# Redesigning an antibody Fv against a bacterial peptidylprolyl isomerase

Target, the isomerase: DAEKAPLTTENFVQYVKDGHYNGTVFHRVIKGFMIQGGGFEAGMSQKKTRATIQNEADNGLKNKKYSIAMARAMEPHSASAQLFINSSGNDFLNHSGKNVQGWGYAVF

Starting Fv: VH: EVQLVQSGPEVKKPGASIKVSCRASGYTFNGYEITWVRQAPGQGLEWMGWIRPFNGKSNSAQKFQGRVTMTTDTSTSTAYMEVRSLRSDDTAVYYCAREPLAPFTDYYSTYWGQGTLVTVSS VL: DIVMTQSPLSLPVTLGQPASISCRSSRGLQDGNTYVELNWFQQRPGQSPRRLIHNAFFRDSGVPDRFSGSGSRTDFTLKISRVEAEDVGVYYCMQNFEDPYTFGQGTKVEIK

Co-folded model of the target and the binder:
């Protein structure tokens, strides 16, 4: 959703145009929760990334079942290439406040 | 500092119940799930199940369903695992472990409690 | 249940030598384009277990790079490139592909 998550969408499209996701796998799977990928190739190599982006999770989009969102480090504004697909509705990942615990994960 | 501190050892008779506690500190409790594993003396590891504090949902191995209950108290950051109708073959060290739940990019680590020895004998 | 079979069950090693532990599953541990659902744990004498490797290949945070995992489908290996004294303990493989999650029997590593 480029209107509600413009920076996130632009970042993702650029990685797609760069072929970044070619050869990557879902390296982290938690059944009943989510699957995460976009960082590692099948041969265990971590792919290089560009600079991190601002977290747009405060845009009202929710981590509903089958939505796609940006994975990130503990720091809220640290996403780059990794993403996850929600296997269930995961409300605890939604934005609830501008702090480390509550920033959430940006759906796009 | 991340810590998981479990309740102390207990001796129980067959047919009794036990509730093991696992108090967590040093991290955001809701961002992680708690997994329970046991180890009979001199034996290998046996997975029991997991619980997710943020919504209270849990899943346990089928052999334990009906007599194991997993709960959390988020106000105290504590997980509990209760085993009812204890048998002598439930004698084991019971461990809790923290596993990442949130989709972190750079933290694949687990922390384990020190273990709780439960001895079931008549 | 998926049966996990380790070999050897006892592994005496010399300091500085490589060591290798095998784990075989009774069924494949992977769906499509996901990583294999195979983990390796270490339990030092008198201590709680810790995970070394997740998804067959990837070291957990803080695990020394002398530990590596490999394998596919049903056959998996944990390698220690140069054994150190602190590597003594029991090593377990574990599948988290389907309920119930199951461990191998364990491989006891000792310095000879």

The site combined a hydrophobic pocket (target Met34, Phe84, Leu93 and Tyr105) with polar Arg28 and Gln36 and the loop from Ala71 to Met74. CDR-H3 reached into it, while the light chain lay against target Val25, His27 and Phe40. Numbering is sequential along each chain, not by an antibody scheme. None of these antibodies was made or assayed; all structures and binding effects are predictions.

## Step 1

Heavy-chain P103W/light-chain N33L scored far below the starting Fv. Pro103 had filled the pocket and shared a backbone hydrogen bond with target Arg72, while Asn33 had touched target Phe26. The variant could not be placed reliably, perhaps because tryptophan was too bulky for the pocket.

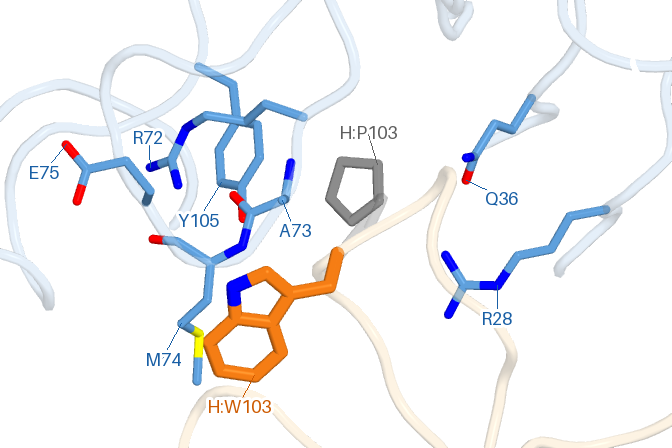
Heavy-chain P103W near target Arg72 and Tyr105, with the old side chain gray, the new orange and the target blue. In every panel, a dashed line is a polar contact in that particular model; a bond that most other predictions lack is treated as absent in the text.

## Step 2

Heavy-chain T105E/light-chain E37M was predicted to bind much worse than the parent sequence, and its position was uncertain. Thr105 had nestled against target Ala71, Arg72 and Gln82, hydrogen-bonding to the loop's backbone; Glu37 had only grazed target Val29. A long, charged glutamate may not suit threonine's snug space.

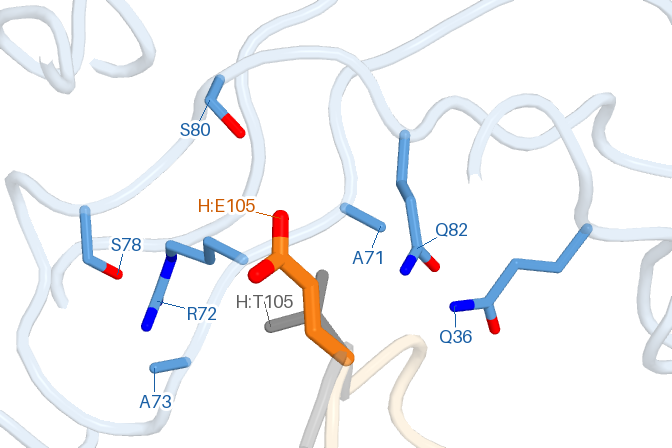
Heavy-chain T105E beside target Ala71, Arg72 and Gln82.

## Step 3

With heavy-chain F104S/D106A, the modelled interface deteriorated. Phe104 had rested on target Met74, its backbone bonded to Gln36, and Asp106 had touched target Ala73. Shrinking both probably removed support along that loop, but no dependable binding geometry emerged to confirm this.

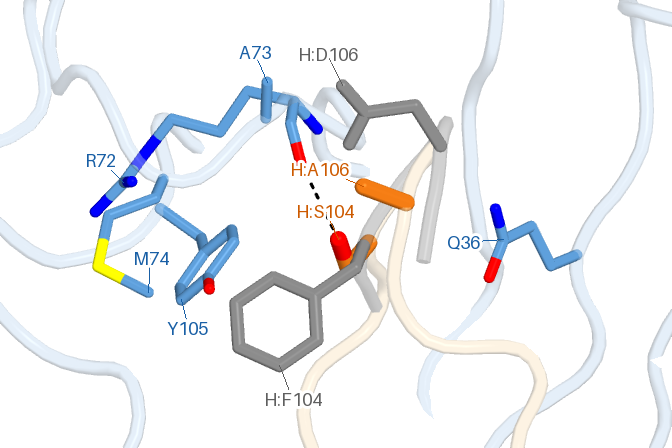
Heavy-chain F104S/D106A near target Gln36, Ala73 and Met74.

## Step 4

Heavy-chain F54Y/light-chain Y35M scored above the parent sequence and replaced it. In CDR-H2, Tyr54 kept phenylalanine's contact with target Phe92. In CDR-L1, Tyr35 had touched target Val25, His27, Phe40 and Ala42 and made hydrogen bonds, whereas Met35 retained only His27. Contacts were also lost elsewhere, leaving the gain unexplained.

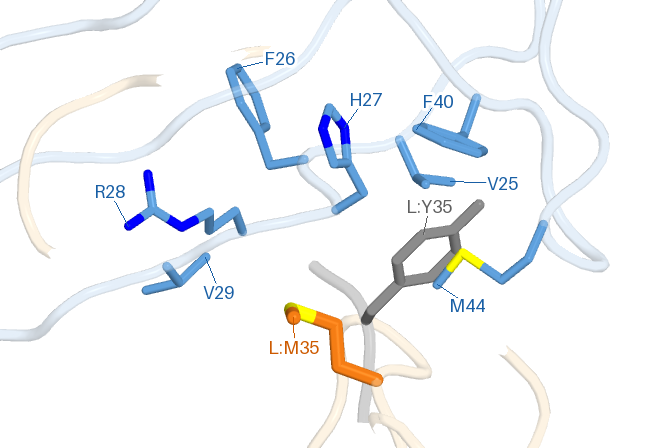
Light-chain Y35M among target Val25, His27 and Phe40.

## Step 5

Heavy-chain F104G/D106E weakened the modelled interaction. Gly104 kept the backbone bond to target Gln36 but lost the packing on Met74. The longer Glu106 added contact and a hydrogen bond with target Met74, which apparently did not make up for the missing ring.

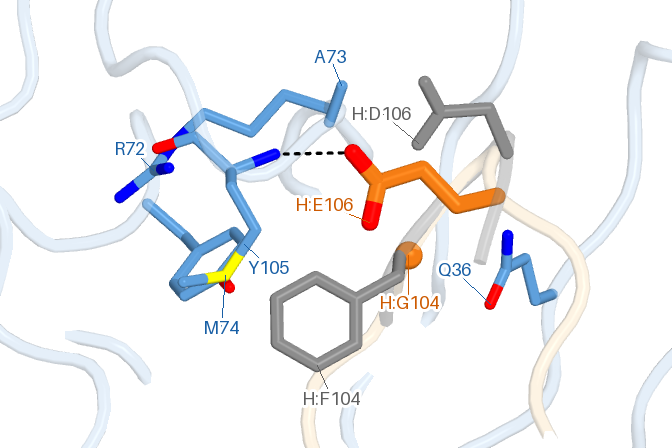
Heavy-chain F104G/D106E near target Gln36, Ala73 and Met74.

## Step 6

Heavy-chain G31F/S58T improved the modelled interface and was carried forward. In CDR-H1, Gly31 had scarcely reached target Phe92, but Phe31 packed against both Phe92 and Tyr105. Position 58 made no lasting contact either way, so the new aromatic packing was the likelier cause.

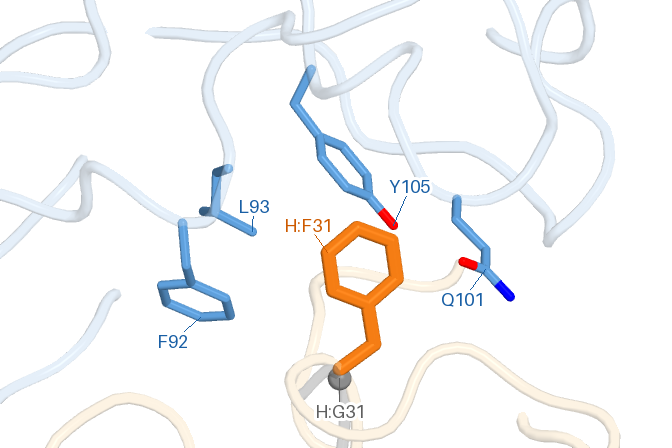
Heavy-chain G31F beside target Phe92 and Tyr105.

## Step 7

Heavy-chain N30D/light-chain F58W scored level with the parent sequence, which was retained. Asp30, like asparagine, only brushed target Phe92. In CDR-L2, the larger Trp58 kept target Phe40 and added Met44, without a net benefit.

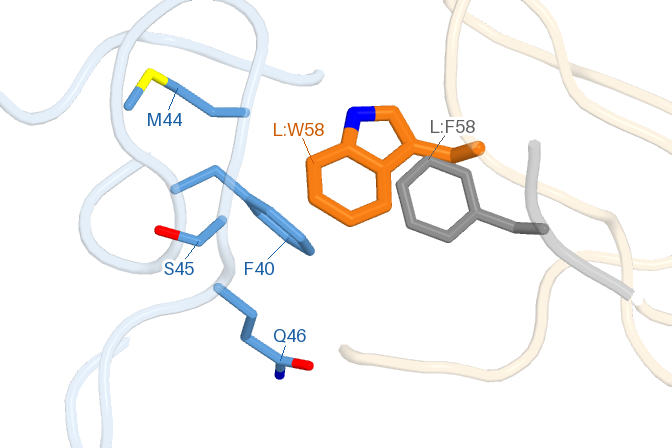
Light-chain F58W beside target Phe40 and Met44.

## Step 8

Heavy-chain P100E/A102G left predicted binding about the same and was not adopted. Gly102 lost alanine's contact with target Tyr105, but both positions still hydrogen-bonded to target Arg28. These bonds came from the backbone, which may explain the tolerance.

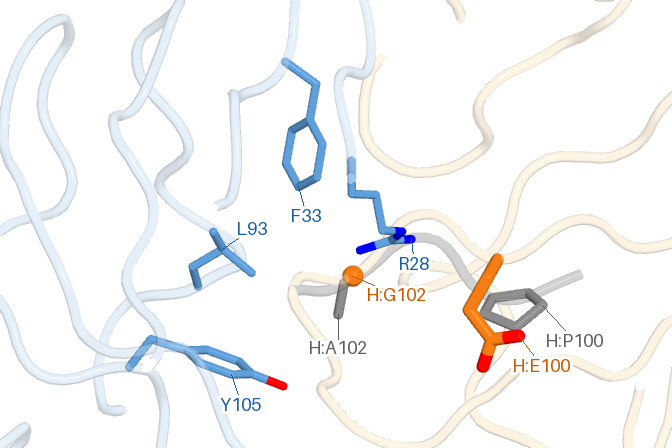
Heavy-chain P100E/A102G near target Arg28 and Tyr105.

## Step 9

Heavy-chain P103A/Y107D made little difference to the modelled interaction, and the parent sequence stayed. Ala103 gave up proline's pocket contacts and bond to target Arg72, merely grazing Arg28. Asp107 lost tyrosine's hydrogen bond to target His27. The contacts did not explain why these losses were tolerated.

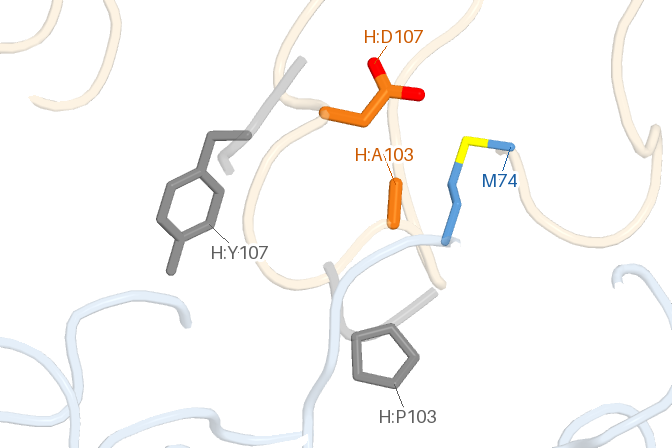
Heavy-chain P103A/Y107D with target Met74.

## Step 10

Heavy-chain T28V/T110S was predicted to bind better and became the parent sequence. In CDR-H1, Val28 kept threonine's contact with target Gln101 and added Val100. Exchanging a hydroxyl for a methyl plausibly suited this nonpolar neighbour. Position 110 stayed clear of the target, although its contribution was not isolated.

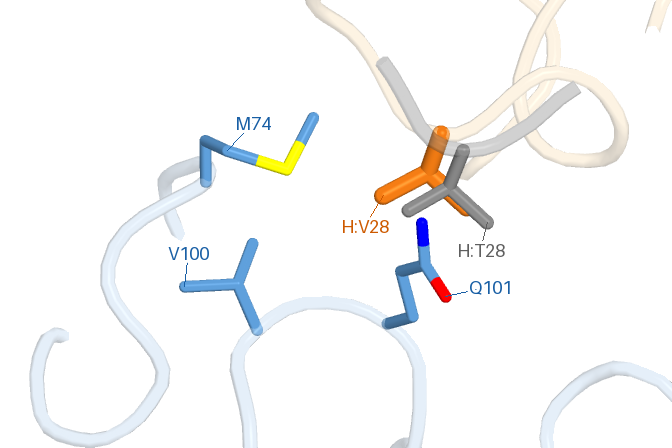
Heavy-chain T28V beside target Val100 and Gln101.

## Step 11

With heavy-chain A102L/P103S, the modelled interface deteriorated sharply. Leu102 reached target Phe33 and Leu93 but lost the backbone bond to Arg28, while Ser103 lost the pocket contacts and the antibody shifted. Since a small residue at 103 had been tolerated in step 9, leucine's bulk may have been the larger problem.

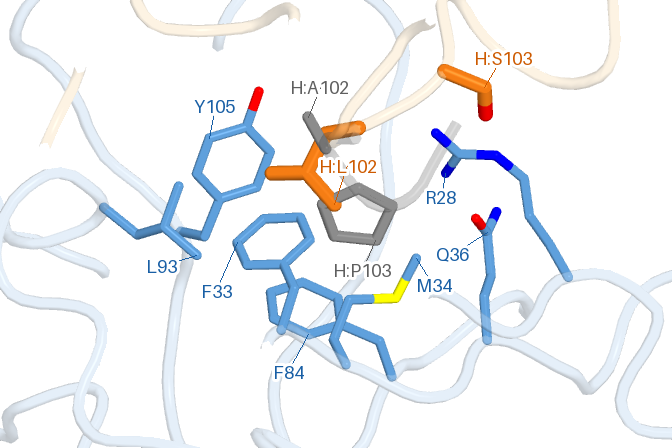
Heavy-chain A102L/P103S near target Arg28, Phe33 and Leu93.

## Step 12

Heavy-chain Y54M/Y108K scored below the parent sequence. Met54 still touched target Phe92, but Lys108 lost tyrosine's faint contact with target Arg28, whose positive charge may have repelled it. Heavy-chain Val28 also lost target Val100, and Phe31 lost both aromatic partners.

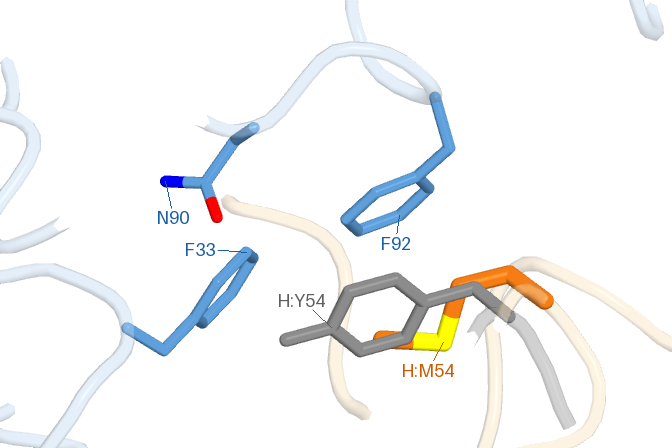
Heavy-chain Y54M near target Phe33 and Phe92.

## Step 13

Heavy-chain Y32M/P103F made the modelled interaction far weaker. Met32 lost tyrosine's contact with target Met74. Phe103 lay outside the pocket, against target Ala73, Met74 and Val100, and heavy-chain Ala102 lost its bond to target Arg28. Together with step 1, this suggested that large rings fitted poorly at 103.

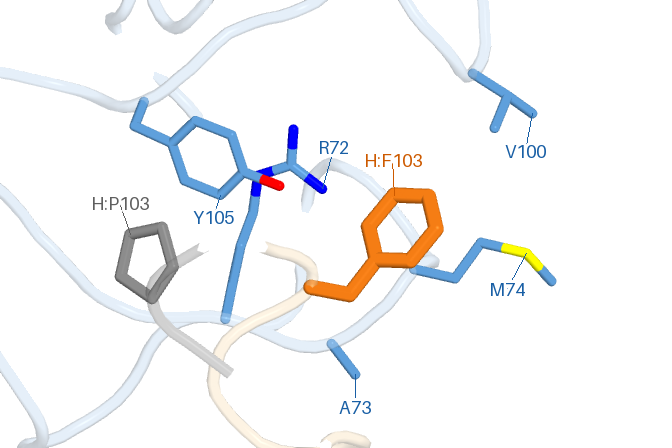
Heavy-chain P103F near target Ala73, Met74 and Val100.

## Step 14

Heavy-chain P100I/Y108L was predicted to bind worse. Ile100 packed against target Arg28 instead of hydrogen-bonding to it, and Leu108 made no lasting contact. Glutamate at 100 had preserved that bond, so its loss may have mattered, as may the lost CDR-H1 contacts with target Val100 and Tyr105.

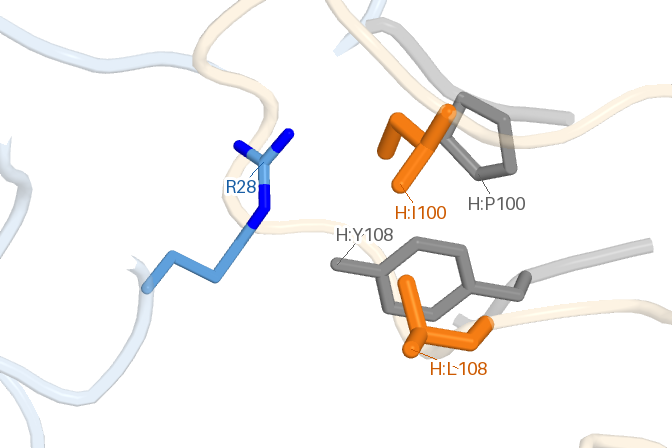
Heavy-chain P100I/Y108L beside target Arg28.

## Step 15

Heavy-chain Y54G/F104Y scored about even with the parent sequence and was not kept. Tyr104 preserved phenylalanine's contacts with target Gln36 and Met74, consistent with either ring serving there. Gly54 nearly lost touch with target Phe92, suggesting that a ring at 54 was dispensable.

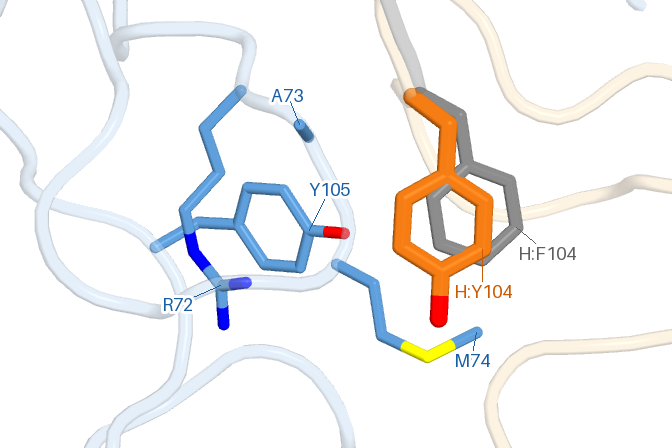
Heavy-chain F104Y near target Ala73 and Met74.

## Step 16

Heavy-chain P103Q/Y108Q left predicted binding essentially unchanged, so the parent sequence stood. Gln103 traded the pocket for target Met74, and Gln108 lost tyrosine's slight contact with target Arg28. Heavy-chain Ala102 lost its bond to Arg28 but gained one to target Tyr105 and packed on Phe92, possibly compensating.

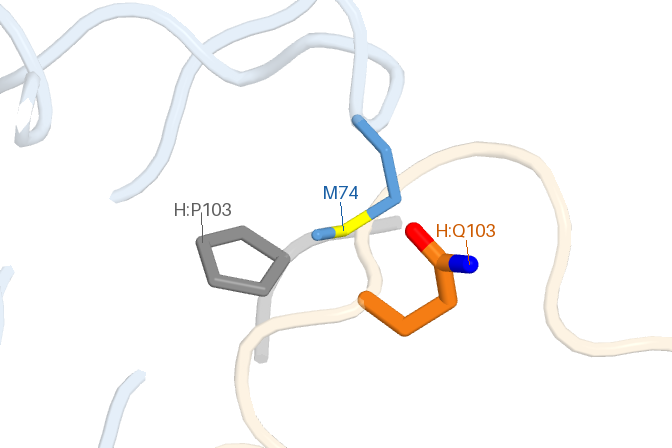
Heavy-chain P103Q with target Met74.

## The final design

The best design came from step 10 and carried heavy-chain T28V/G31F/F54Y/S58T/T110S and light-chain Y35M. It scored far above the starting Fv, with a confidently modelled interface.

Final Fv: VH: EVQLVQSGPEVKKPGASIKVSCRASGYVFNFYEITWVRQAPGQGLEWMGWIRPYNGKTNSAQKFQGRVTMTTDTSTSTAYMEVRSLRSDDTAVYYCAREPLAPFTDYYSSYWGQGTLVTVSS VL: DIVMTQSPLSLPVTLGQPASISCRSSRGLQDGNTMVELNWFQQRPGQSPRRLIHNAFFRDSGVPDRFSGSGSRTDFTLKISRVEAEDVGVYYCMQNFEDPYTFGQGTKVEIK

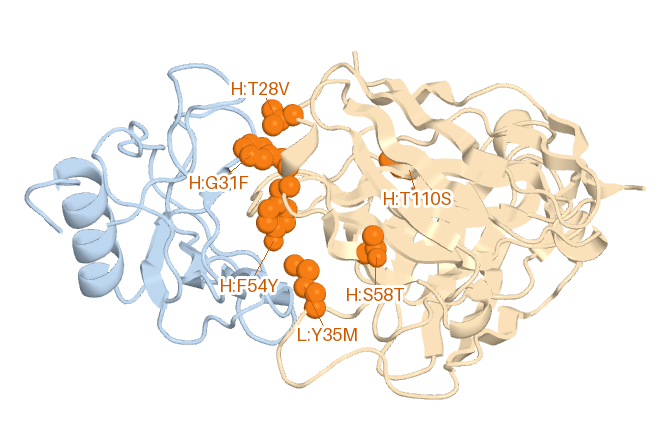
The final complex, with the target pale blue, the Fv pale orange and side chains that differ from the start as orange spheres.

## What this target wants

The predictions favored an intact CDR-H3 core. Heavy-chain residues 100 to 102 offered backbone hydrogen bonds to target Arg28, with Leu101 against target Ile30 and Phe33 and a small side chain at 102. Proline at 103 filled the pocket, though variants with alanine or glutamine scored similarly. Phenylalanine or tyrosine at 104 covered target Met74, and compact Thr105 fitted the Ala71 to Ala73 stretch.

Around that core, they favored nonpolar packing from CDR-H1: heavy-chain Val28 against target Val100, and Phe31 against target Phe92 and Tyr105. In the final model, light-chain Met35 lay against target His27, Phe40 and Met44.

The heavy-chain replacements to avoid were large rings at 103, leucine at 102, serine or glycine at 104 and glutamate at 105, and, less clearly, isoleucine at 100 and lysine or leucine at 108. Every replacement came paired with another, so these single-position preferences remain inferences.